Designing a minibinder against Ribonuclease H

The starting design is a helical minibinder of 66 residues that lays its first two helices against Ribonuclease H, an enzyme that cuts the RNA strand of RNA-DNA hybrids. All structures and changes in binding described here are computed, and none has been checked by measurement.

Target sequence: MKLILHTDGAARGNPGPAGIGIVIQDEAGTTLAELGEYIGETTNNVAEYRALLRALQEARRLGADSVGIRADSELLVRQVNGQYRVRHPNLVPLHAAVMAELKDFTSFSIAHVPRKENARADALANWALDQTKLAPGKLS

Starting design: NFKSFDEIMDLVEKVLYEELPKHMLHVAFDIANGYALDVVRTGNFPNEKELRKEIEKIIKKVRALQ

Modelled complex:
């Protein structure tokens, strides 16, 4: 079974309060899972990687053999594809974790999509941030 | 002129580690990654003098946040 993963990470400030959004669909376009989650204070790029890592874990829980990944982070897409080296000390371990998860799938593809084509994942990430009643910044 | 994302980031990495303490590196790399992406998107690849000037701007910005 192949699943399509739409992922987005959002931070309000860089670093700042951050959320992730994930939409998992089958090839017919049926939504199998949606997730919005607050992940504490971090940077935009860390949030993008954590969204992908969480989506891969959920896809495996759902029994996917293969995944097609859609993200609006060009940096993440090119780093996962091996086109750009990962140098950022906070991204190195996340990239390694993503690559380890991807090894357990029969195949994967990853593509950059414009933000408007990733609108639901973006909305879930922001919804998670909006659900927090706490003042950003001072609690983490 | 530099020719790729990774060539730009090789010089960036060298200079950032020389000039910044470890606790400032994560913000500096985040900004530098954004700059290098913009270079690739526009095709406006810098020479070394131009790139070193941009790295200095990043360093100044990061130090001001502390």
């Amino acid at each position: 079974m192949k699943l399509i993963l739409h992922t987005d990470g959002a931070a309000r400030g860089n670093p700042g309060p951050a959320g992730i959004g994930i939409v998992i669909q089958d090839e017919a376009g049926t939504t199998l899972a949606e997730l919005g989650e607050y992940i504490g204070e971090t940077t935009n790029n860390v949030a993008e990687y954590r969204a992908l890592l969480r989506a891969l874990q959920e896809a495996r829980r759902l029994g996917a053999d293969s995944v097609g990944i859609r993200a609006d982070s060009e940096l993440l897409v090119r780093q996962v594809n091996g086109q750009y080296r990962v140098r950022h000390p906070n991204l190195v371990p996340l990239h390694a974790a993503v690559m380890a998860e991807l090894k357990d799938f029969t195949s994967f593809s990853i593509a950059h999509v414009p933000r408007k084509e990733n609108a639901r994942a973006d909305a879930l990430a922001n919804w998670a941030l909006d659900q927090t009643k706490l003042a950003p910044g001072k609690l983490s | 002129n530099f020719k790729s994302f990774d060539e730009i980031m090789d010089l960036v990495e060298k200079v950032l580690y020389e000039e910044l303490p470890k606790h400032m590196l994560h913000v500096a790399f985040d900004i530098a990654n954004g700059y290098a992406l913009d270079v690739v998107r526009t095709g406006n690849f810098p020479n070394e003098k131009e790139l070193r000037k941009e790295i200095e701007k990043i360093i100044k910005k990061v130090r001001a946040l502390q």

On binder helix 1, F5 rests against target L75 and Y84, while D6, M9, D10 and E13 gather around the target loop carrying R85 and R87. On helix 2, H26, F29 and D30 meet target H88 and its surroundings, N33 and L37 lie against target L75, and R41 pairs with target E74. Each trial alters the parent sequence, meaning the best design so far. Changes always refer to binder residues.

1. Problem: F5R, F29H and R41K alter the contacts with target L75 and Y84, with H88 and P89, and with E74, respectively. Is the variant predicted to bind worse than the parent sequence? Solution: Yes, far worse. The model finds no reliable placement for it. Trading two nonpolar rings for polar groups probably costs packing, though no single change can be blamed.

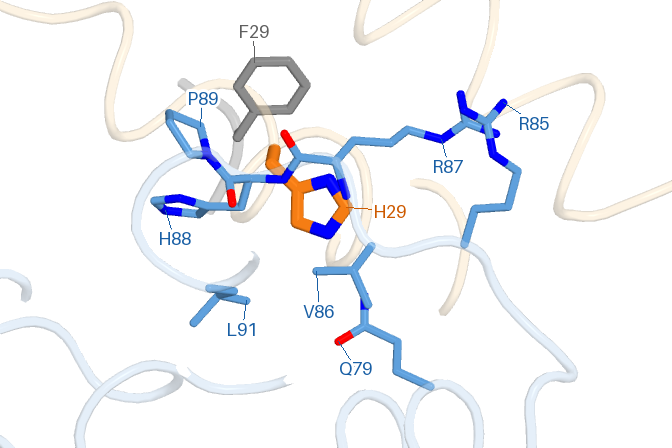
F29H, laid onto the parent's pose near target R87, H88 and P89, with the old side chain gray, the new one orange and target residues blue. The close-ups each come from a single predicted structure, whose polar contacts are dashed; a bond that most other predictions lack is treated as absent in the text.

2. Problem: Binder M9 and E13 both lean on target R87, with E13 forming a salt bridge, and H26 touches target T43, H88 and N90. Suppose M9E, E13W and H26L were present. Would predicted binding be poorer? Solution: Yes, poorer. W13 spreads over target R87, H88 and P89 but has no charge to offer, and E9 only grazes R87. L26 loses target T43, and binder D30 loses its hydrogen bond to H88. The added bulk apparently fails to repay these losses.

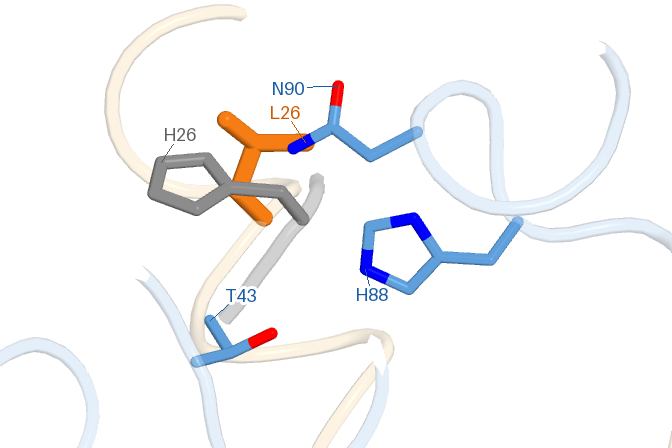
H26L with target T43, H88 and N90.

3. Problem: F5L and F29L replace the rings lying on target L75 and Y84 and on H88 and P89. D10R replaces an acid paired with target R85 and R87. Does the prediction sort this as stronger, weaker or unchanged? Solution: Much weaker, with no dependable bound arrangement. R10 would bring positive charge to the target's arginines, and the leucines may cover less surface than the rings.

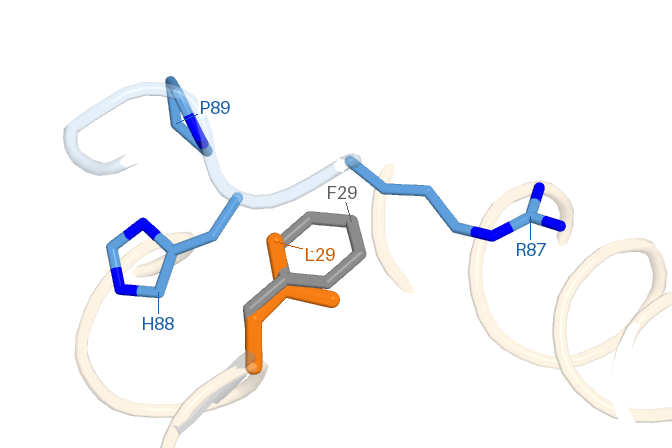
F29L, overlaid on the parent's pose beside target R87, H88 and P89.

4. Problem: Binder D6 engages target R85 and R87, D30 hydrogen-bonds to target N45 and H88, N33 touches target L75, and V40 grazes target Y84. Would D6P, D30N, N33Y and V40L make a stronger or weaker predicted binder? Solution: Far weaker, it seems. The complex is too uncertain to read contacts from. Two acids disappear, proline may disturb helix 1, and tyrosine may crowd position 33.

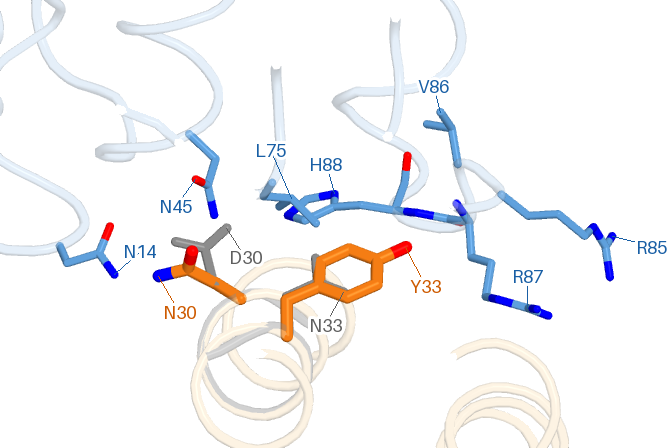
D30N and N33Y, set onto the parent's pose among target N14, N45, L75 and H88.

5. Problem: R41Y alone replaces the helix 2 arginine that forms a salt bridge with target E74. Is the variant expected to bind worse than the parent sequence? Solution: Yes, much worse. It gets no convincing placement on the target. Tyrosine lacks arginine's charge and flexible reach, so this isolated change suggests that the pairing with E74 helps anchor the binder.

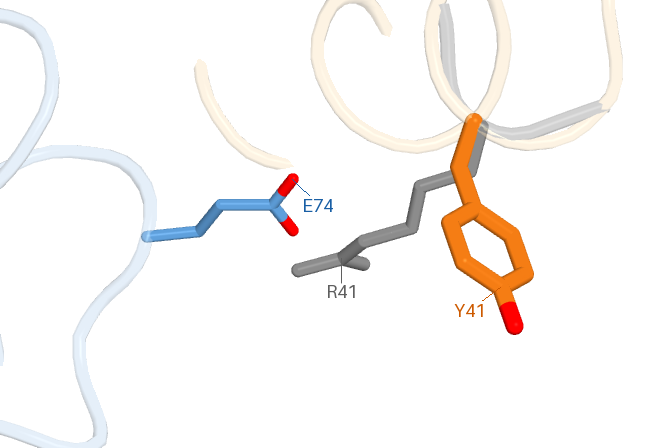
R41Y, superimposed on the parent's pose next to target E74.

6. Problem: Binder N33, on helix 2, lies against target L75. Suppose N33D were present. Would the modelled binding be poorer? Solution: No, better, and this variant becomes the parent sequence. D33 still touches L75, while binder D30 loses its hydrogen bond to target H88, so the contacts do not explain the gain. Aspartate keeps nearly the same shape, and its charge may suit a site bearing the target's R85 and R87.

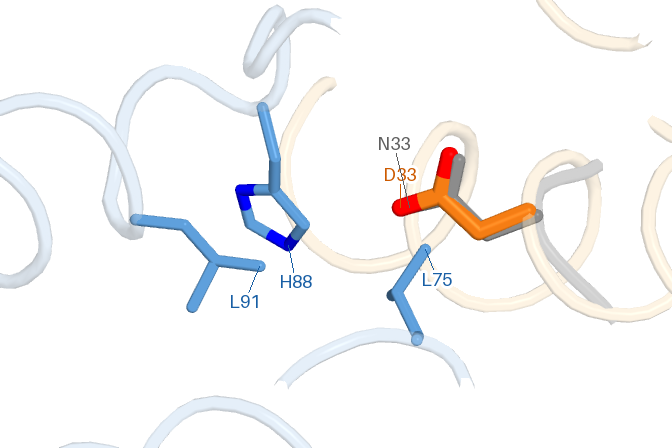
N33D with target L75, H88 and L91.

7. Problem: Binder D6 has a salt bridge to target R87, Y17 and L25 brush target P89, and F29 now covers target R87, H88 and P89. Sort the predicted effect of D6N, Y17F, L25M and F29L: stronger, weaker or no change? Solution: Much weaker. N6 hydrogen-bonds to the backbone of target Q83 and R85 but loses the salt bridge. L29 reaches only H88, F17 and M25 make no lasting contact, and binder H26 slips off target N90. Lost charge and lost coverage probably both contribute.

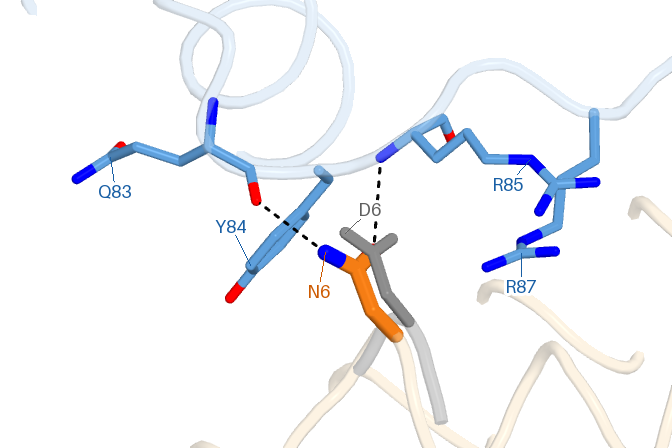
D6N with target Q83, Y84, R85 and R87.

8. Problem: F5K alone replaces the helix 1 ring resting on target L75 and Y84. Would this be a stronger or weaker candidate in the model? Solution: Far weaker, it seems, and its position on the target is unresolved. Lysine probably cannot replace a broad nonpolar face on this patch, and it brings positive charge near the target's arginines.

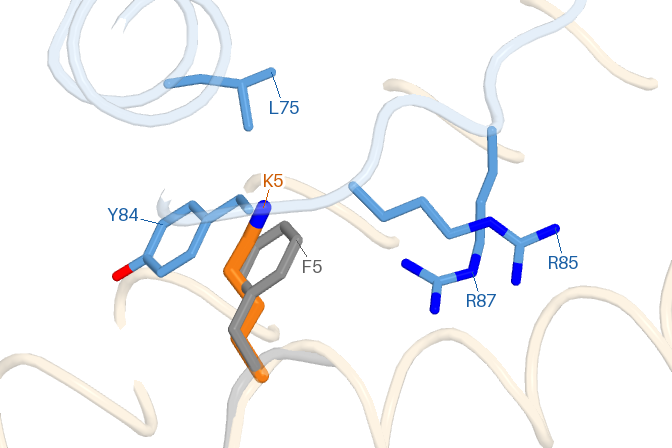
F5K, laid onto the parent's pose near target L75, Y84, R85 and R87.

9. Problem: Binder F5 sits on target L75 and Y84, Y17 skims target P89, V39 has no regular partner, and R41 pairs with target E74. Is a variant with F5Y, Y17K, V39I and R41Q predicted to bind worse? Solution: Yes, worse. Y5 keeps the ring's contacts, but K17, I39 and Q41 hold nothing consistently. Binder D30 swaps a hydrogen bond from target N14 to T43. The missing E74 salt bridge is a plausible cause, in line with trial 5.

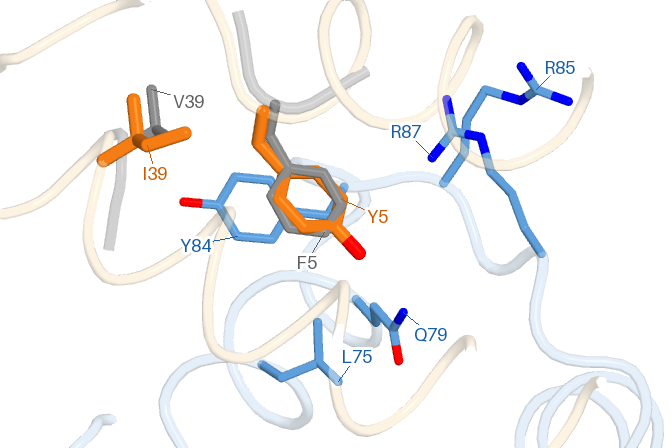
F5Y and V39I, shown with target L75, Q79, Y84, R85 and R87.

10. Problem: Binder D6 holds target R85 and R87, D30 hydrogen-bonds to target N14 and N45, and D33 touches target L75. With D6L, D30L and D33N, would predicted binding be poorer? Solution: Yes, far poorer, and no trustworthy complex emerges. Leucine side chains cannot form hydrogen bonds or salt bridges, a likely handicap at these polar sites. D33N also undoes the gain of trial 6.

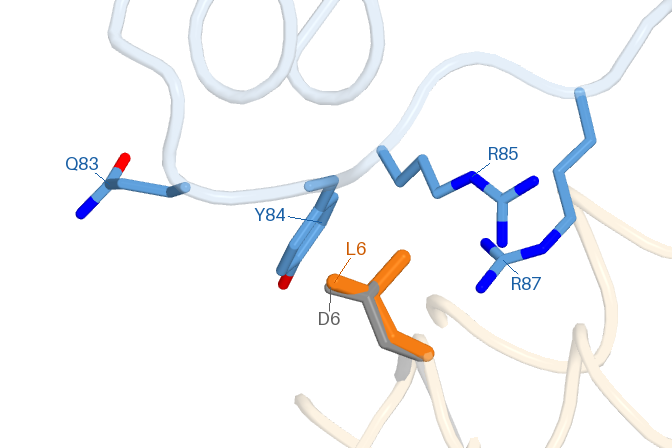
D6L, overlaid on the parent's pose by target Q83, Y84, R85 and R87.

11. Problem: M9Y alone replaces the helix 1 methionine lying against target R87. Does the prediction fall under stronger, weaker or no change? Solution: Much weaker. Y9 still touches R87 and adds a backbone-mediated hydrogen bond with it, yet binder L37 loses contact with target L75. The stiff, bulky ring may shift how the binder sits, whereas methionine can bend to fit.

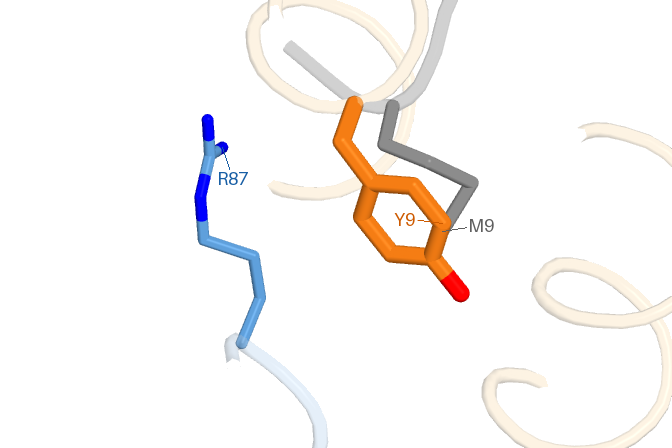
M9Y beside target R87.

12. Problem: Binder F5 and L37 share target L75 and Y84, F29 covers target R87 to P89, and D30 meets target N14, T43 and N45. Would F5Y, F29V, D30E and L37I give a stronger or weaker modelled binder? Solution: Far weaker, it seems, with no settled docking. Each change keeps its broad chemical class, so shape may be the difficulty: valine is much smaller than phenylalanine, glutamate is longer than aspartate, and isoleucine branches closer to the backbone than leucine.

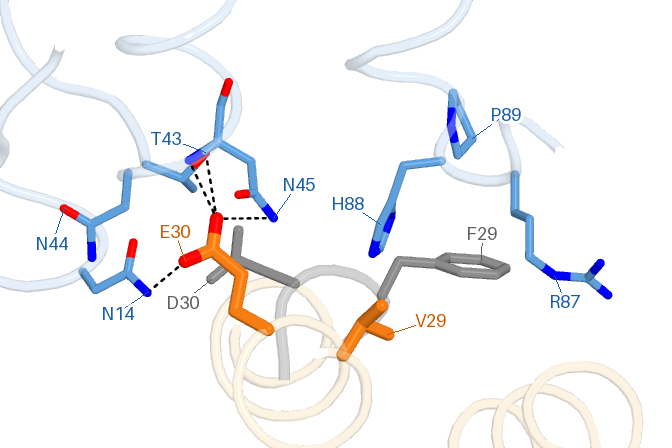
D30E and F29V near target N14, T43, N45, R87, H88 and P89.

13. Problem: Binder F5 and D33 touch target L75, F29 lies on the target's H88 loop, and R41 pairs with target E74. Is the variant with F5E, F29Q, D33M and R41D expected to bind worse? Solution: Yes, far worse. The model cannot place it with any assurance. Both rings give way to polar side chains and D41 would face a like charge at E74, any of which could be costly.

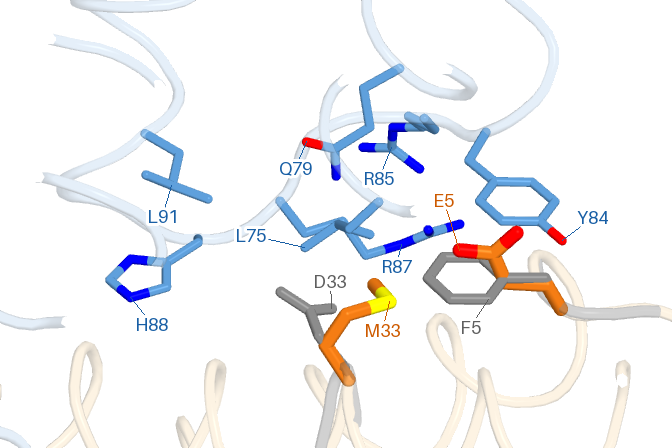
F5E and D33M, set onto the parent's pose near target L75, Y84, R87 and H88.

14. Problem: Binder D6 engages target R85 and R87, H26 meets target H88 and N90, and I31 and the helix 3 residue L65 have no stable partners. Suppose D6E, H26S, I31Y and L65M were present. Would predicted binding be poorer? Solution: No, better, and all four changes enter the parent sequence. E6 keeps the R87 salt bridge and R85 backbone hydrogen bond while reaching target Y84. S26 keeps the backbone link with H88 and hydrogen-bonds to N90. Y31 lies against target N14 and hydrogen-bonds to its backbone, M65 grazes target N14 and P15, and binder D30 gains a hydrogen bond to target T43. The wider polar network probably helps, though the credit cannot be divided.

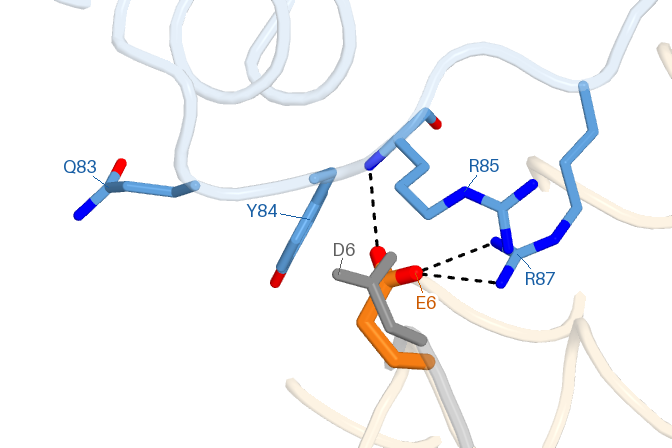
D6E with target Q83, Y84, R85 and R87.

15. Problem: Binder F5 rests on target L75 and Y84, M9 and E13 flank target R87, and V27 now touches target P15. Sort F5G, M9R, E13D and V27T by predicted binding: stronger, weaker or no change? Solution: Much weaker, with the bound position left uncertain. Glycine removes the ring and tends to loosen helices, R9 may repel target R87, and threonine makes the partner of P15 more polar.

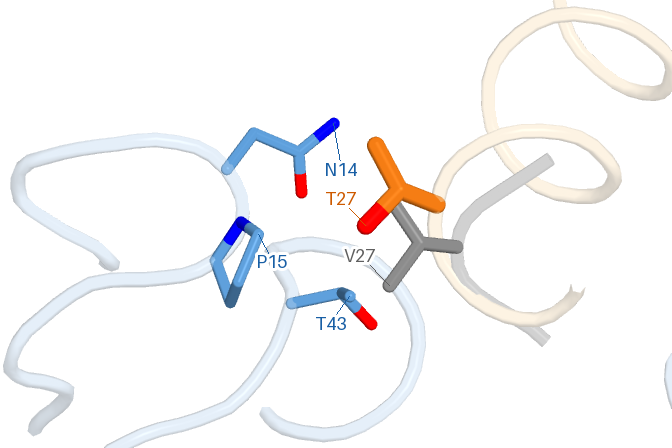
V27T near target N14, P15 and T43.

16. Problem: Binder E6 holds target R85 and R87, and F29 covers target R87 to P89, while L25 and V40 lightly brush target P89 and Y84, respectively. Would E6L, L25R, F29I and V40A make a stronger or weaker predicted candidate? Solution: Far weaker, it seems. No credible complex forms in the model. As in trial 7, the acid at 6 and the ring at 29 vanish together, and they are the likeliest losses.

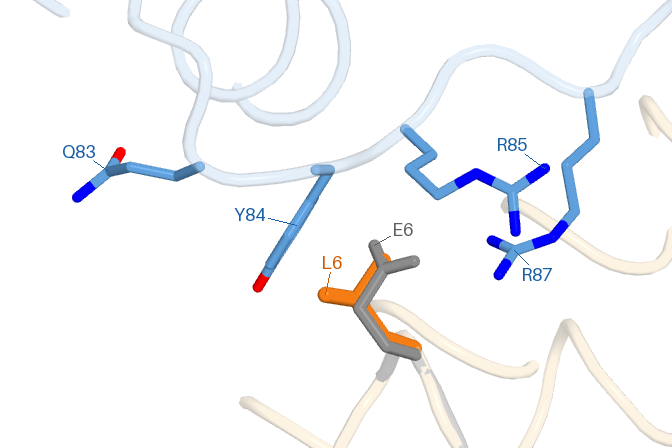
E6L, superimposed on the parent's pose by target Q83, Y84, R85 and R87.

17. Problem: Binder E13 pairs with and lies against target R87, Y31 holds target N14, and R41 pairs with target E74. Is the variant with E13D, Y31I and R41K predicted to bind worse? Solution: Yes, far worse. D13 and K41 preserve the salt bridges, but the shorter D13 no longer lies along R87, and I31 lets go of N14. Keeping the charges is apparently not enough when these other contacts go.

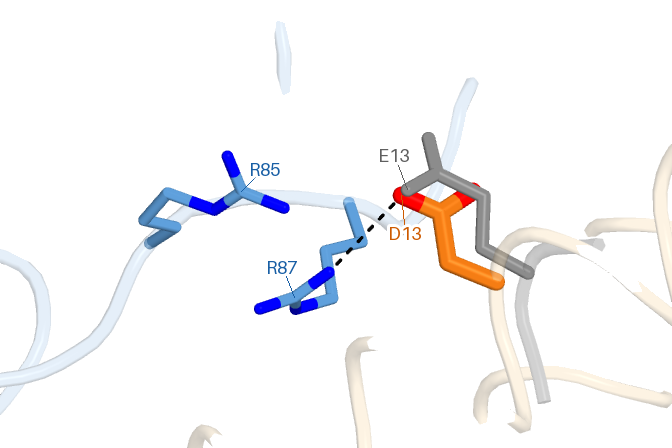
E13D with target R85 and R87.

18. Problem: Binder E19, G34 and L51, on helices 1, 2 and 3, make no consistent contact with the target. With E19K, G34D and L51A, would the modelled binding be poorer? Solution: No, better, and all three changes are kept. D34 forms a hydrogen bond to target N45, while K19 and A51 remain without partners. That bond is the most visible explanation, and replacing glycine may also steady helix 2, but G34D is not tested alone.

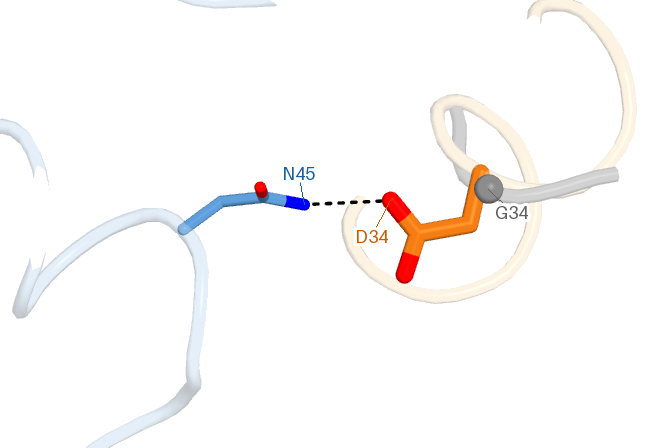
G34D beside target N45.

The variant from trial 18 is the best overall. It carries D6E, E19K, H26S, I31Y, N33D, G34D, L51A and L65M, and is predicted to bind far better than the starting design, with a confidently modelled interface.

Final design: NFKSFEEIMDLVEKVLYEKLPKHMLSVAFDYADDYALDVVRTGNFPNEKEARKEIEKIIKKVRAMQ

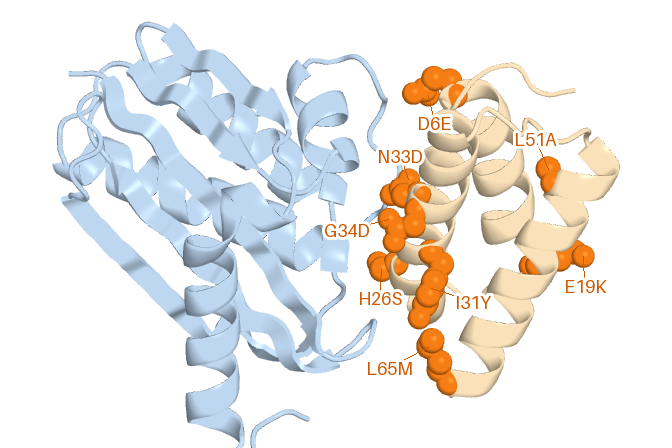
The final complex, with the target pale blue, the binder pale orange and the side chains that differ from the start as orange spheres.

On binder helix 1, the predictions favor an aromatic ring at 5 for target L75 and Y84, acids at 6, 10 and 13 for target R85 and R87, and a flexible methionine at 9. On helix 2, they favor phenylalanine at 29 over target R87 to P89, aspartate at 33 and leucine at 37 beside target L75, and arginine at 41 for target E74. The remaining surface suits hydrogen-bonding side chains: binder S26 for target N90, Y31 for N14, D34 for N45, and D30 among N14, T43, N45 and H88, with nonpolar V27 against P15.

The predictions disfavor lysine at 5 and tyrosine at 9 or 41, each tested alone. With less certainty, because the changes come in groups, they also argue against giving up the ring at 29, removing the acids at 6 and 30, and placing positive charge opposite the target's arginines.